Biochemist: The target is a putative PIN-family toxin component of a toxin-antitoxin system from Gammaproteobacteria.

Target sequence: MNKVVIDTSVLISALIGKTGPAREVIRQCLLGQLKPLISTTLFLEYEAVSKRDKIKELCPLTEDEVSELLAAFFSVCEWVQIHYLWRPNLKDEGDNFLIELAVAGNAESIITNNLKDLRNAELQFDGLKVLAPEDYLRGV

Starting nanobody, numbered sequentially: QLQLVESGGGLVQAGGSMRLSCAASGSIIDDIMGWHRQAPGKQRELVAAIAKDRISYDDSVKGRFTISRDNTKNTVYLQMNSLKVEDTAVYYCARLLLFDPLIAYWGQGTQVTVSS

Folding the sequences together gives this model.
């Protein structure tokens, strides 16, 4: 089964937005066809972003309903314990935790709309791809 | 309002079999239906999922467990064979509606205990 890391904005868009490529990636995860990886850092980010006032305004679900959705998603995740806080580059920390998770858990891909900030990971780590949801679904 | 009613749990000896049922209100044909389990001190994990076009199993249960559904009764089943002590957990039925937005419903859970 293919292992993936899903950027937070992609997850949120899929859960509360319209049907589209992000939703289909999450559907494949919920069906057990993709294995999304998660770490404590990413889990806390998902929780924090889901509780922002702007997200609550855009989401027609109650807080309890969002919690039940996230519970379903976390139940399909593989939890990766990251024993070291070593960054591939000890500066520019914003997206390093996604790369660390992907490397530690042997992910095939990071699925994100922020290709520019993460693209260099493909050069540093053999076999790791950084793809938009649409490109992932096309079978790259 | 959308209720999931689980049944079939209980105590069974290792090597035995058990069938869980989850009856849903309303049609399930377009939904993702699943069985998840949570052992003491562990995270809830997917066991098996079924949608219109696909069935999936966790590697730890593949070949031993079978998920199925009866769309006329709006019921999903989990047939569990060759049970192991490590299968002991609370088993939850989940129903995922892929609308805008996505909505998830959980059953109350049913205990499955496998004794050696």
């Amino acid at each position: 089964m293919n292992k993936v890391v899903i950027d937070t904005s992609v997850l949120i868009s899929a859960l509360i937005g319209k049907t589209g490529p992000a939703r289909e990636v999450i559907r494949q995860c919920l069906l057990g066809q993709l294995k999304p990886l998660i770490s404590t850092t990413l889990f806390l980010e998902y929780e924090a972003v889901s509780k922002r006032d702007k997200i609550k305004e855009l989401c027609p679900l109650t807080e309890d309903e969002v919690s039940e959705l996230l519970a379903a998603f976390f139940s399909v995740c593989e939890w990766v314990q990251i024993h070291y806080l070593w960054r591939p580059n000890l500066k520019d920390e914003g997206d390093n935790f996604l790369i660390e998770l992907a490397v530690a858990g042997n992910a095939e891909s990071i699925i994100t709309n922020n290709l520019k900030d993460l693209r260099n990971a493909e050069l540093q780590f053999d076999g790791l791809k950084v793809l938009a949801p649409e490109d992932y679904l096309r079978g790259v | 309002q959308l209720q999931l009613v689980e049944s079939g749990g209980g105590l069974v000896q290792a090597g035995g079999s058990m069938r869980l049922s989850c009856a849903a209100s309303g049609s399930i044909i377009d939904d993702i239906m699943g069985w998840h389990r949570q052992a003491p001190g562990k995270q809830r994990e997917l066991v098996a999922a079924i949608a219109k076009d696909r069935i999936s199993y966790d590697d730890s249960v593949k070949g031993r467990f079978t998920i199925s559904r009866d769309n006329t009764k709006n019921t999903v089943y989990l047939q569990m064979n060759s049970l192991k002590v490590e299968d002991t957990a609370v088993y939850y039925c989940a129903r995922l509606l892929l609308f805008d937005p996505l909505i998830a419903y959980w059953g109350q859970g049913t205990q499955v205990t496998v004794s050696s």

Structural biologist: All the structures and outcomes we discuss are computed predictions, not measurements.

Biochemist: In the binder's CDR3, Asp100 forms a salt bridge with target Arg23 and rests against Lys18. Suppose I claim that mutating aspartate 100 to glycine gives a better binder. Do you agree?

Structural biologist: I agree, it is predicted to bind far better and becomes the running best. Gly100 hydrogen-bonds to target Arg23 through its backbone, and binder Ile103 picks up target Glu65. Glycine's flexibility may let the loop settle in a way that outweighs the lost salt bridge.

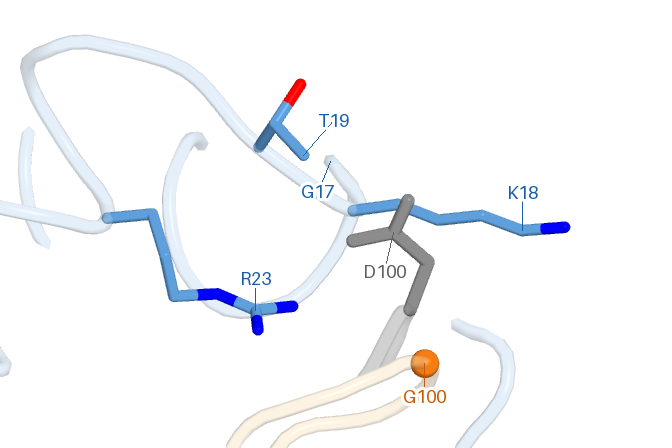
Aspartate 100 to glycine, with the old residue gray, the new one orange, and target Gly17, Lys18, Thr19 and Arg23 blue. Each close-up shows one of several predicted models, with close polar atoms joined by dashes; the text counts only contacts that most of the models share.

Biochemist: Ser56 in CDR2 hydrogen-bonds to the backbone of target Leu31. Does serine 56 to isoleucine make the association less stable?

Structural biologist: Yes, much less stable in the prediction, and no reliable pose emerges. Isoleucine lacks the hydroxyl for that bond, and its branched side chain may crowd the target backbone.

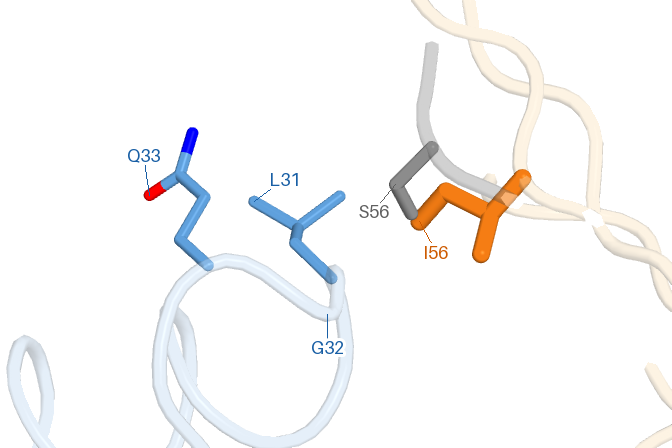
Serine 56 to isoleucine, beside target Leu31, Gly32 and Gln33.

Biochemist: CDR2's Asp53 grazes target Arg27, while CDR3's Leu102 sits against target Arg23, Leu30 and Leu69. Would aspartate 53 to glutamine plus leucine 102 to aspartate leave binding unaffected?

Structural biologist: No, predicted binding drops sharply, and the binder cannot be placed with confidence. I suspect the cost of putting a charge against the target's leucines, but neither mutation is tested alone.

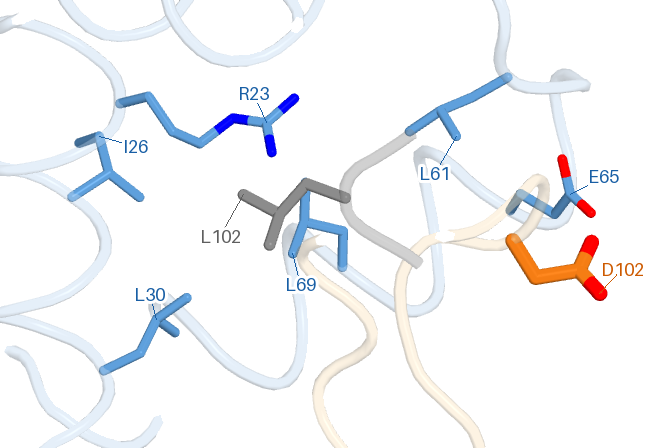
Leucine 102 to aspartate, laid onto the earlier design's pose near target Arg23, Leu30 and Leu69.

Biochemist: Take serine 56 to tyrosine with glycine 100 to glutamate, replacing residues that hydrogen-bond to target Leu31 and Arg23, respectively. True or false: this variant binds less well than the running best.

Structural biologist: True, it is expected to bind far less well. There is no trustworthy pose to inspect, though both positions may prefer small residues.

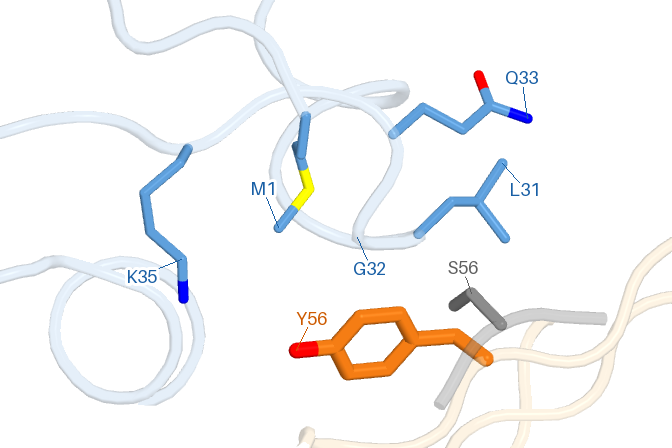
Serine 56 to tyrosine, near target Leu31, Gly32, Gln33 and Lys35.

Biochemist: In CDR2, Arg54 touches and hydrogen-bonds to target Gln33, close to Ser56's bond with the target Leu31 backbone. Is binding lower or higher after arginine 54 to isoleucine and serine 56 to asparagine?

Structural biologist: Much lower, as modelled. Yet Asn56 keeps the backbone bond, and Ile54 lies against target Leu31 and Gln33. The hydrogen bond to Gln33 goes, but the contacts don't readily explain so large a fall.

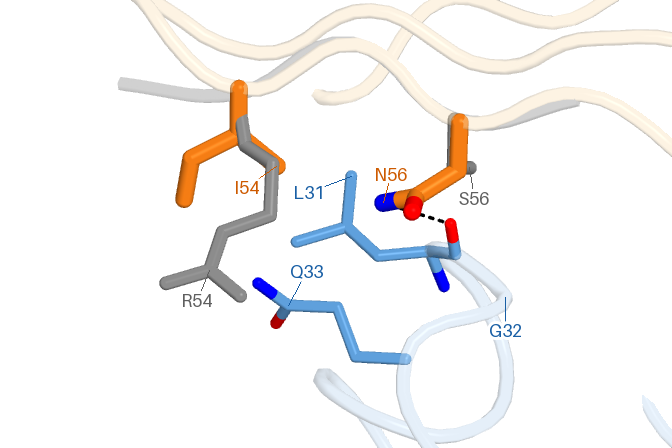
Arginine 54 to isoleucine and serine 56 to asparagine, with target Leu31, Gly32 and Gln33.

Biochemist: Ile32 in CDR1 nestles against target Leu30 and Leu31, and binder Gly100 has its backbone bond to target Arg23. I propose that isoleucine 32 to leucine with glycine 100 to leucine beats the running best. Agree or disagree?

Structural biologist: Disagree; computed binding is far worse, with no dependable arrangement of the two proteins. Losing glycine may restrict CDR3, although the reshaped side chain at 32 could also matter.

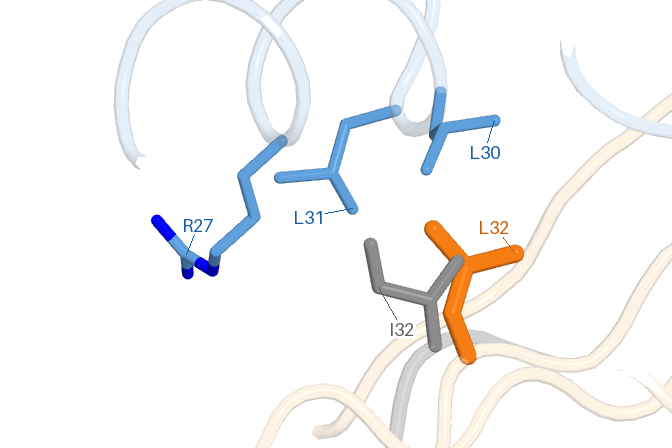
Isoleucine 32 to leucine, beside target Arg27, Leu30 and Leu31.

Biochemist: Ala49 in CDR2 touches target Leu31. Does alanine 49 to arginine destabilize the complex?

Structural biologist: Yes, predicted stability falls greatly. Arg49 hydrogen-bonds to the backbone of target Leu30, but binder Ala51 and Ser56 lose their interactions with target Leu31, and binder Arg54 stops packing against target Gln33. The long side chain probably pushes CDR2 out of place.

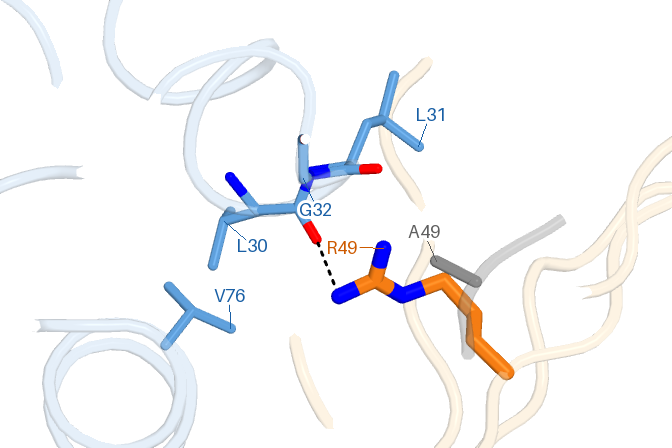
Alanine 49 to arginine, with target Leu30, Leu31, Gly32 and Val76.

Biochemist: CDR3's Leu96 leans on target Leu30. Is it true that leucine 96 to aspartate would make no difference?

Structural biologist: No, binding is expected to drop steeply, and the pose is uncertain. A carboxylate is probably too costly to strip of water beside a leucine.

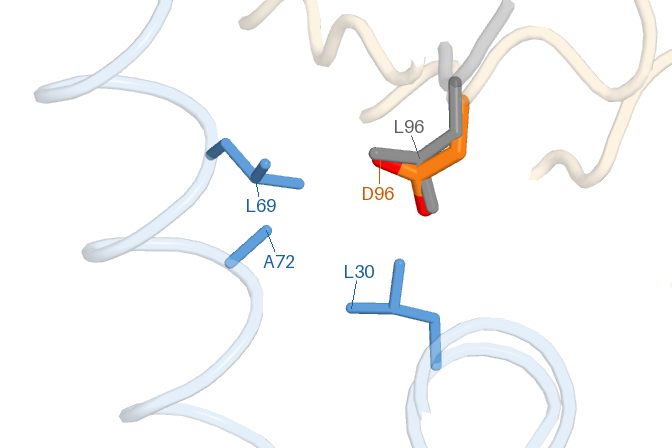
Leucine 96 to aspartate, near target Leu30, Leu69 and Ala72.

Biochemist: Ile103 in CDR3 contacts target Glu65. True or false: with isoleucine 103 to leucine, the binder falls behind the running best.

Structural biologist: False; it is predicted to bind about as well. Leu103 keeps target Glu65 and adds Leu61, suggesting room for either shape. The running best retains isoleucine.

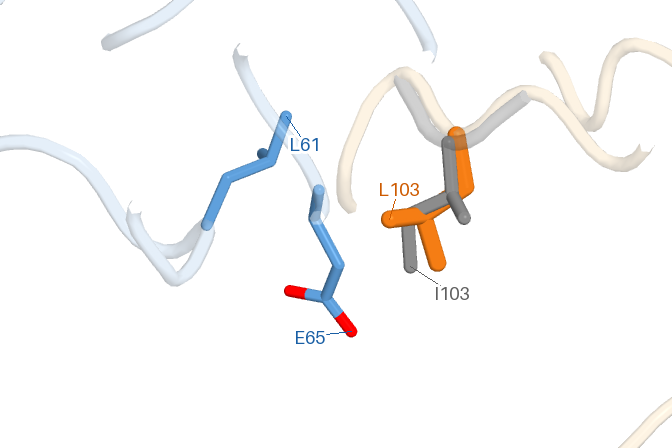
Isoleucine 103 to leucine, beside target Leu61 and Glu65.

Biochemist: CDR3's Leu98 lies along target Arg27 and bonds through its backbone to Arg23, while binder Ile32 covers target Leu30 and Leu31. Is binding lower or higher after isoleucine 32 to leucine and leucine 98 to histidine?

Structural biologist: Far lower, by prediction. Both positions keep their partners, and His98 even adds a hydrogen bond to target Arg27. Elsewhere, contacts are traded, with binder Leu102, Ala104 and Trp106 each losing some packing. The interface may shift unfavorably, but I can't assign that to either mutation.

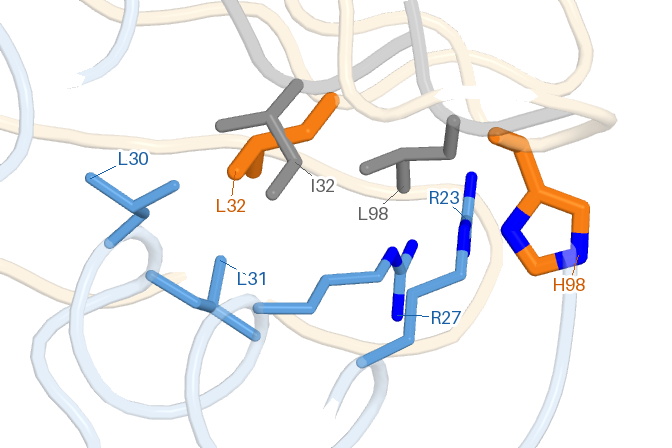
Isoleucine 32 to leucine and leucine 98 to histidine, with target Arg23, Arg27, Leu30 and Leu31.

Biochemist: Binder Arg54 touches and hydrogen-bonds to target Gln33, and binder Leu96 meets target Leu30. My claim is that arginine 54 to threonine with leucine 96 to isoleucine improves on the running best. Do you agree?

Structural biologist: I agree, predicted binding is better, and both mutations carry forward into the running best. Thr54 touches target Gln33 without the hydrogen bond, and Ile96 still meets target Leu30. These beta-branched residues may lose less freedom on binding, though their contributions can't be separated. The Gln33 bond looks dispensable, so its loss alone is unlikely to explain the earlier Ile54 and Asn56 result.

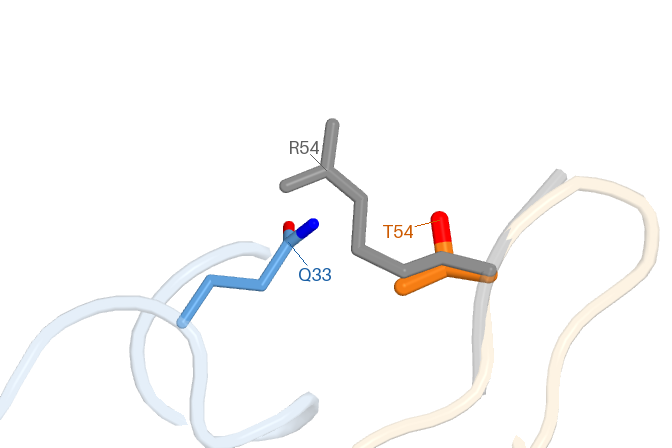
Arginine 54 to threonine, beside target Gln33.

Biochemist: Binder Leu98 engages target Arg23 and Arg27, and binder Leu102 rests on target Arg23 and Leu69. Do leucine 98 to tryptophan and leucine 102 to tyrosine make the association less stable?

Structural biologist: Yes, the modelled association is much less stable. Those contacts persist and Tyr102 adds a hydrogen bond to the target Arg23 backbone, but binder Ile32 loses target Leu30. The rings may be too bulky, though the contacts alone don't settle it.

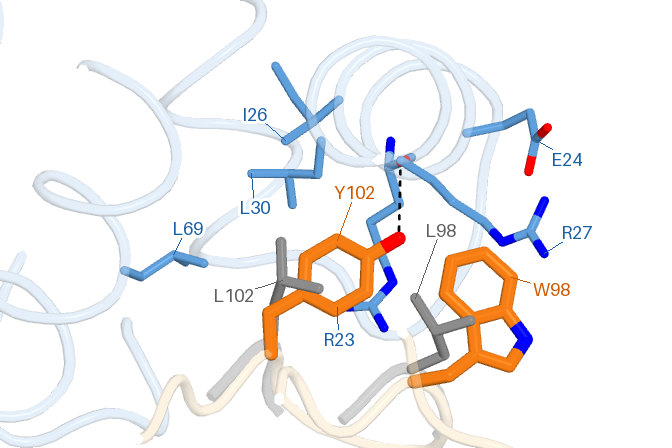
Leucine 98 to tryptophan and leucine 102 to tyrosine, near target Arg23, Ile26, Arg27, Leu30 and Leu69.

Biochemist: Binder Ile32 spans target Leu30 and Leu31. Would isoleucine 32 to tyrosine leave binding as it is?

Structural biologist: No, computed binding falls a long way. Tyr32 keeps only target Leu30, while binder Ala49, Thr54 and Leu98 lose their packing against target Leu31, Gln33 and Arg27, respectively. The larger ring seems to disturb its neighbors.

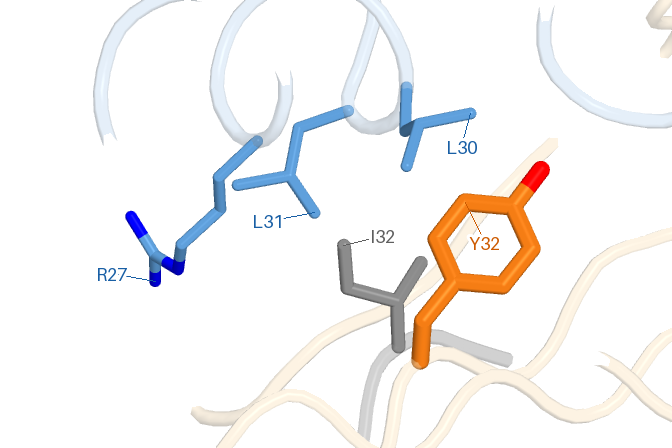
Isoleucine 32 to tyrosine, with target Arg27, Leu30 and Leu31.

Biochemist: Ala104 in CDR3 sits against target Leu69. True or false: after alanine 104 to asparagine, the binder no longer matches the running best.

Structural biologist: True, it is predicted to bind far less well, and no convincing pose is found. A larger, polar side chain probably fits poorly where a methyl group meets leucine.

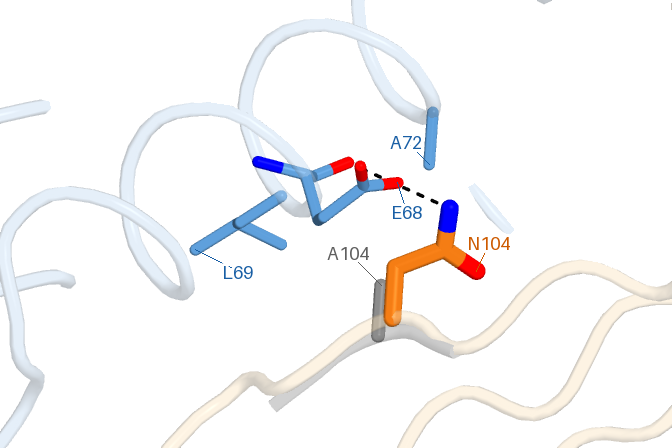
Alanine 104 to asparagine, near target Glu68, Leu69 and Ala72.

Biochemist: Binder Thr54 rests against target Gln33. Is binding lower or higher after threonine 54 to serine?

Structural biologist: Neither; the prediction is essentially the same, and threonine stays. Ser54 only brushes target Leu31 and Gln33, so threonine's methyl group appears to contribute little.

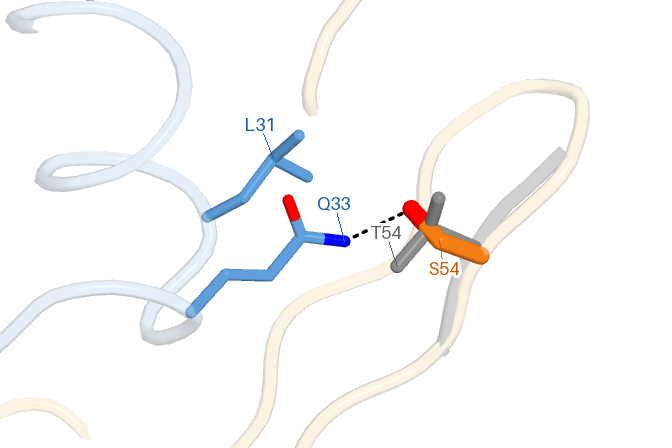
Threonine 54 to serine, beside target Leu31 and Gln33.

Biochemist: Which variant ranks best overall?

Structural biologist: The one combining aspartate 100 to glycine, arginine 54 to threonine and leucine 96 to isoleucine. It has a confidently modelled interface and is predicted to bind far better than the start.

Its sequence: QLQLVESGGGLVQAGGSMRLSCAASGSIIDDIMGWHRQAPGKQRELVAAIAKDTISYDDSVKGRFTISRDNTKNTVYLQMNSLKVEDTAVYYCARILLFGPLIAYWGQGTQVTVSS

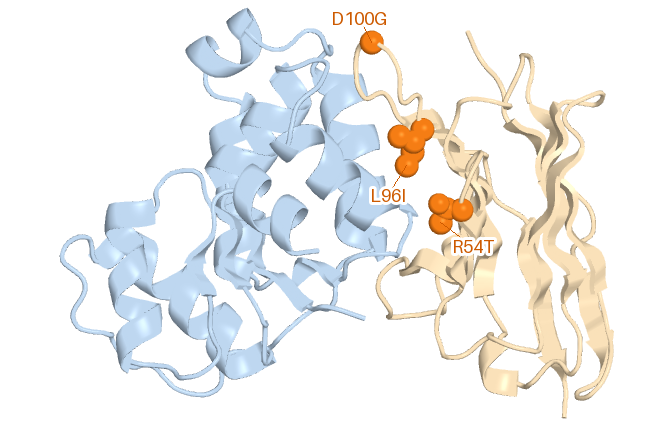
The whole final complex, with the target pale blue, the binder pale orange, and the side chains that differ from the start as orange spheres.

Biochemist: So what does this target want from a binder?

Structural biologist: The predictions favor compact, nonpolar side chains against its helices. Binder Ile32, Ala49, Ala51 and Ile96 surround target Leu30 and Leu31, binder Leu102 and Ala104 cover target Leu69, and binder Leu98 lies along target Arg27. They also favor glycine at 100, bonding to target Arg23, and a small serine at 56, bonding to the target Leu31 backbone. Binder position 54 accepts threonine or serine, and 103 isoleucine or leucine.

The nanobody's framework contributes too, though no variant tests it: His36, Arg44 and Leu46 hydrogen-bond to target Ser75, and its Trp106 lies across target Glu68, Ala71 and Ala72.

The predictions argue against bulk at binder positions 32, 49 and 56, a negative charge at 96, and a larger polar residue at 104. Less certainly, since the mutations come in pairs, they disfavor rings at 98 and 102 and a charge at 102. An added hydrogen bond does not appear worth disturbing the packing around the target's leucines.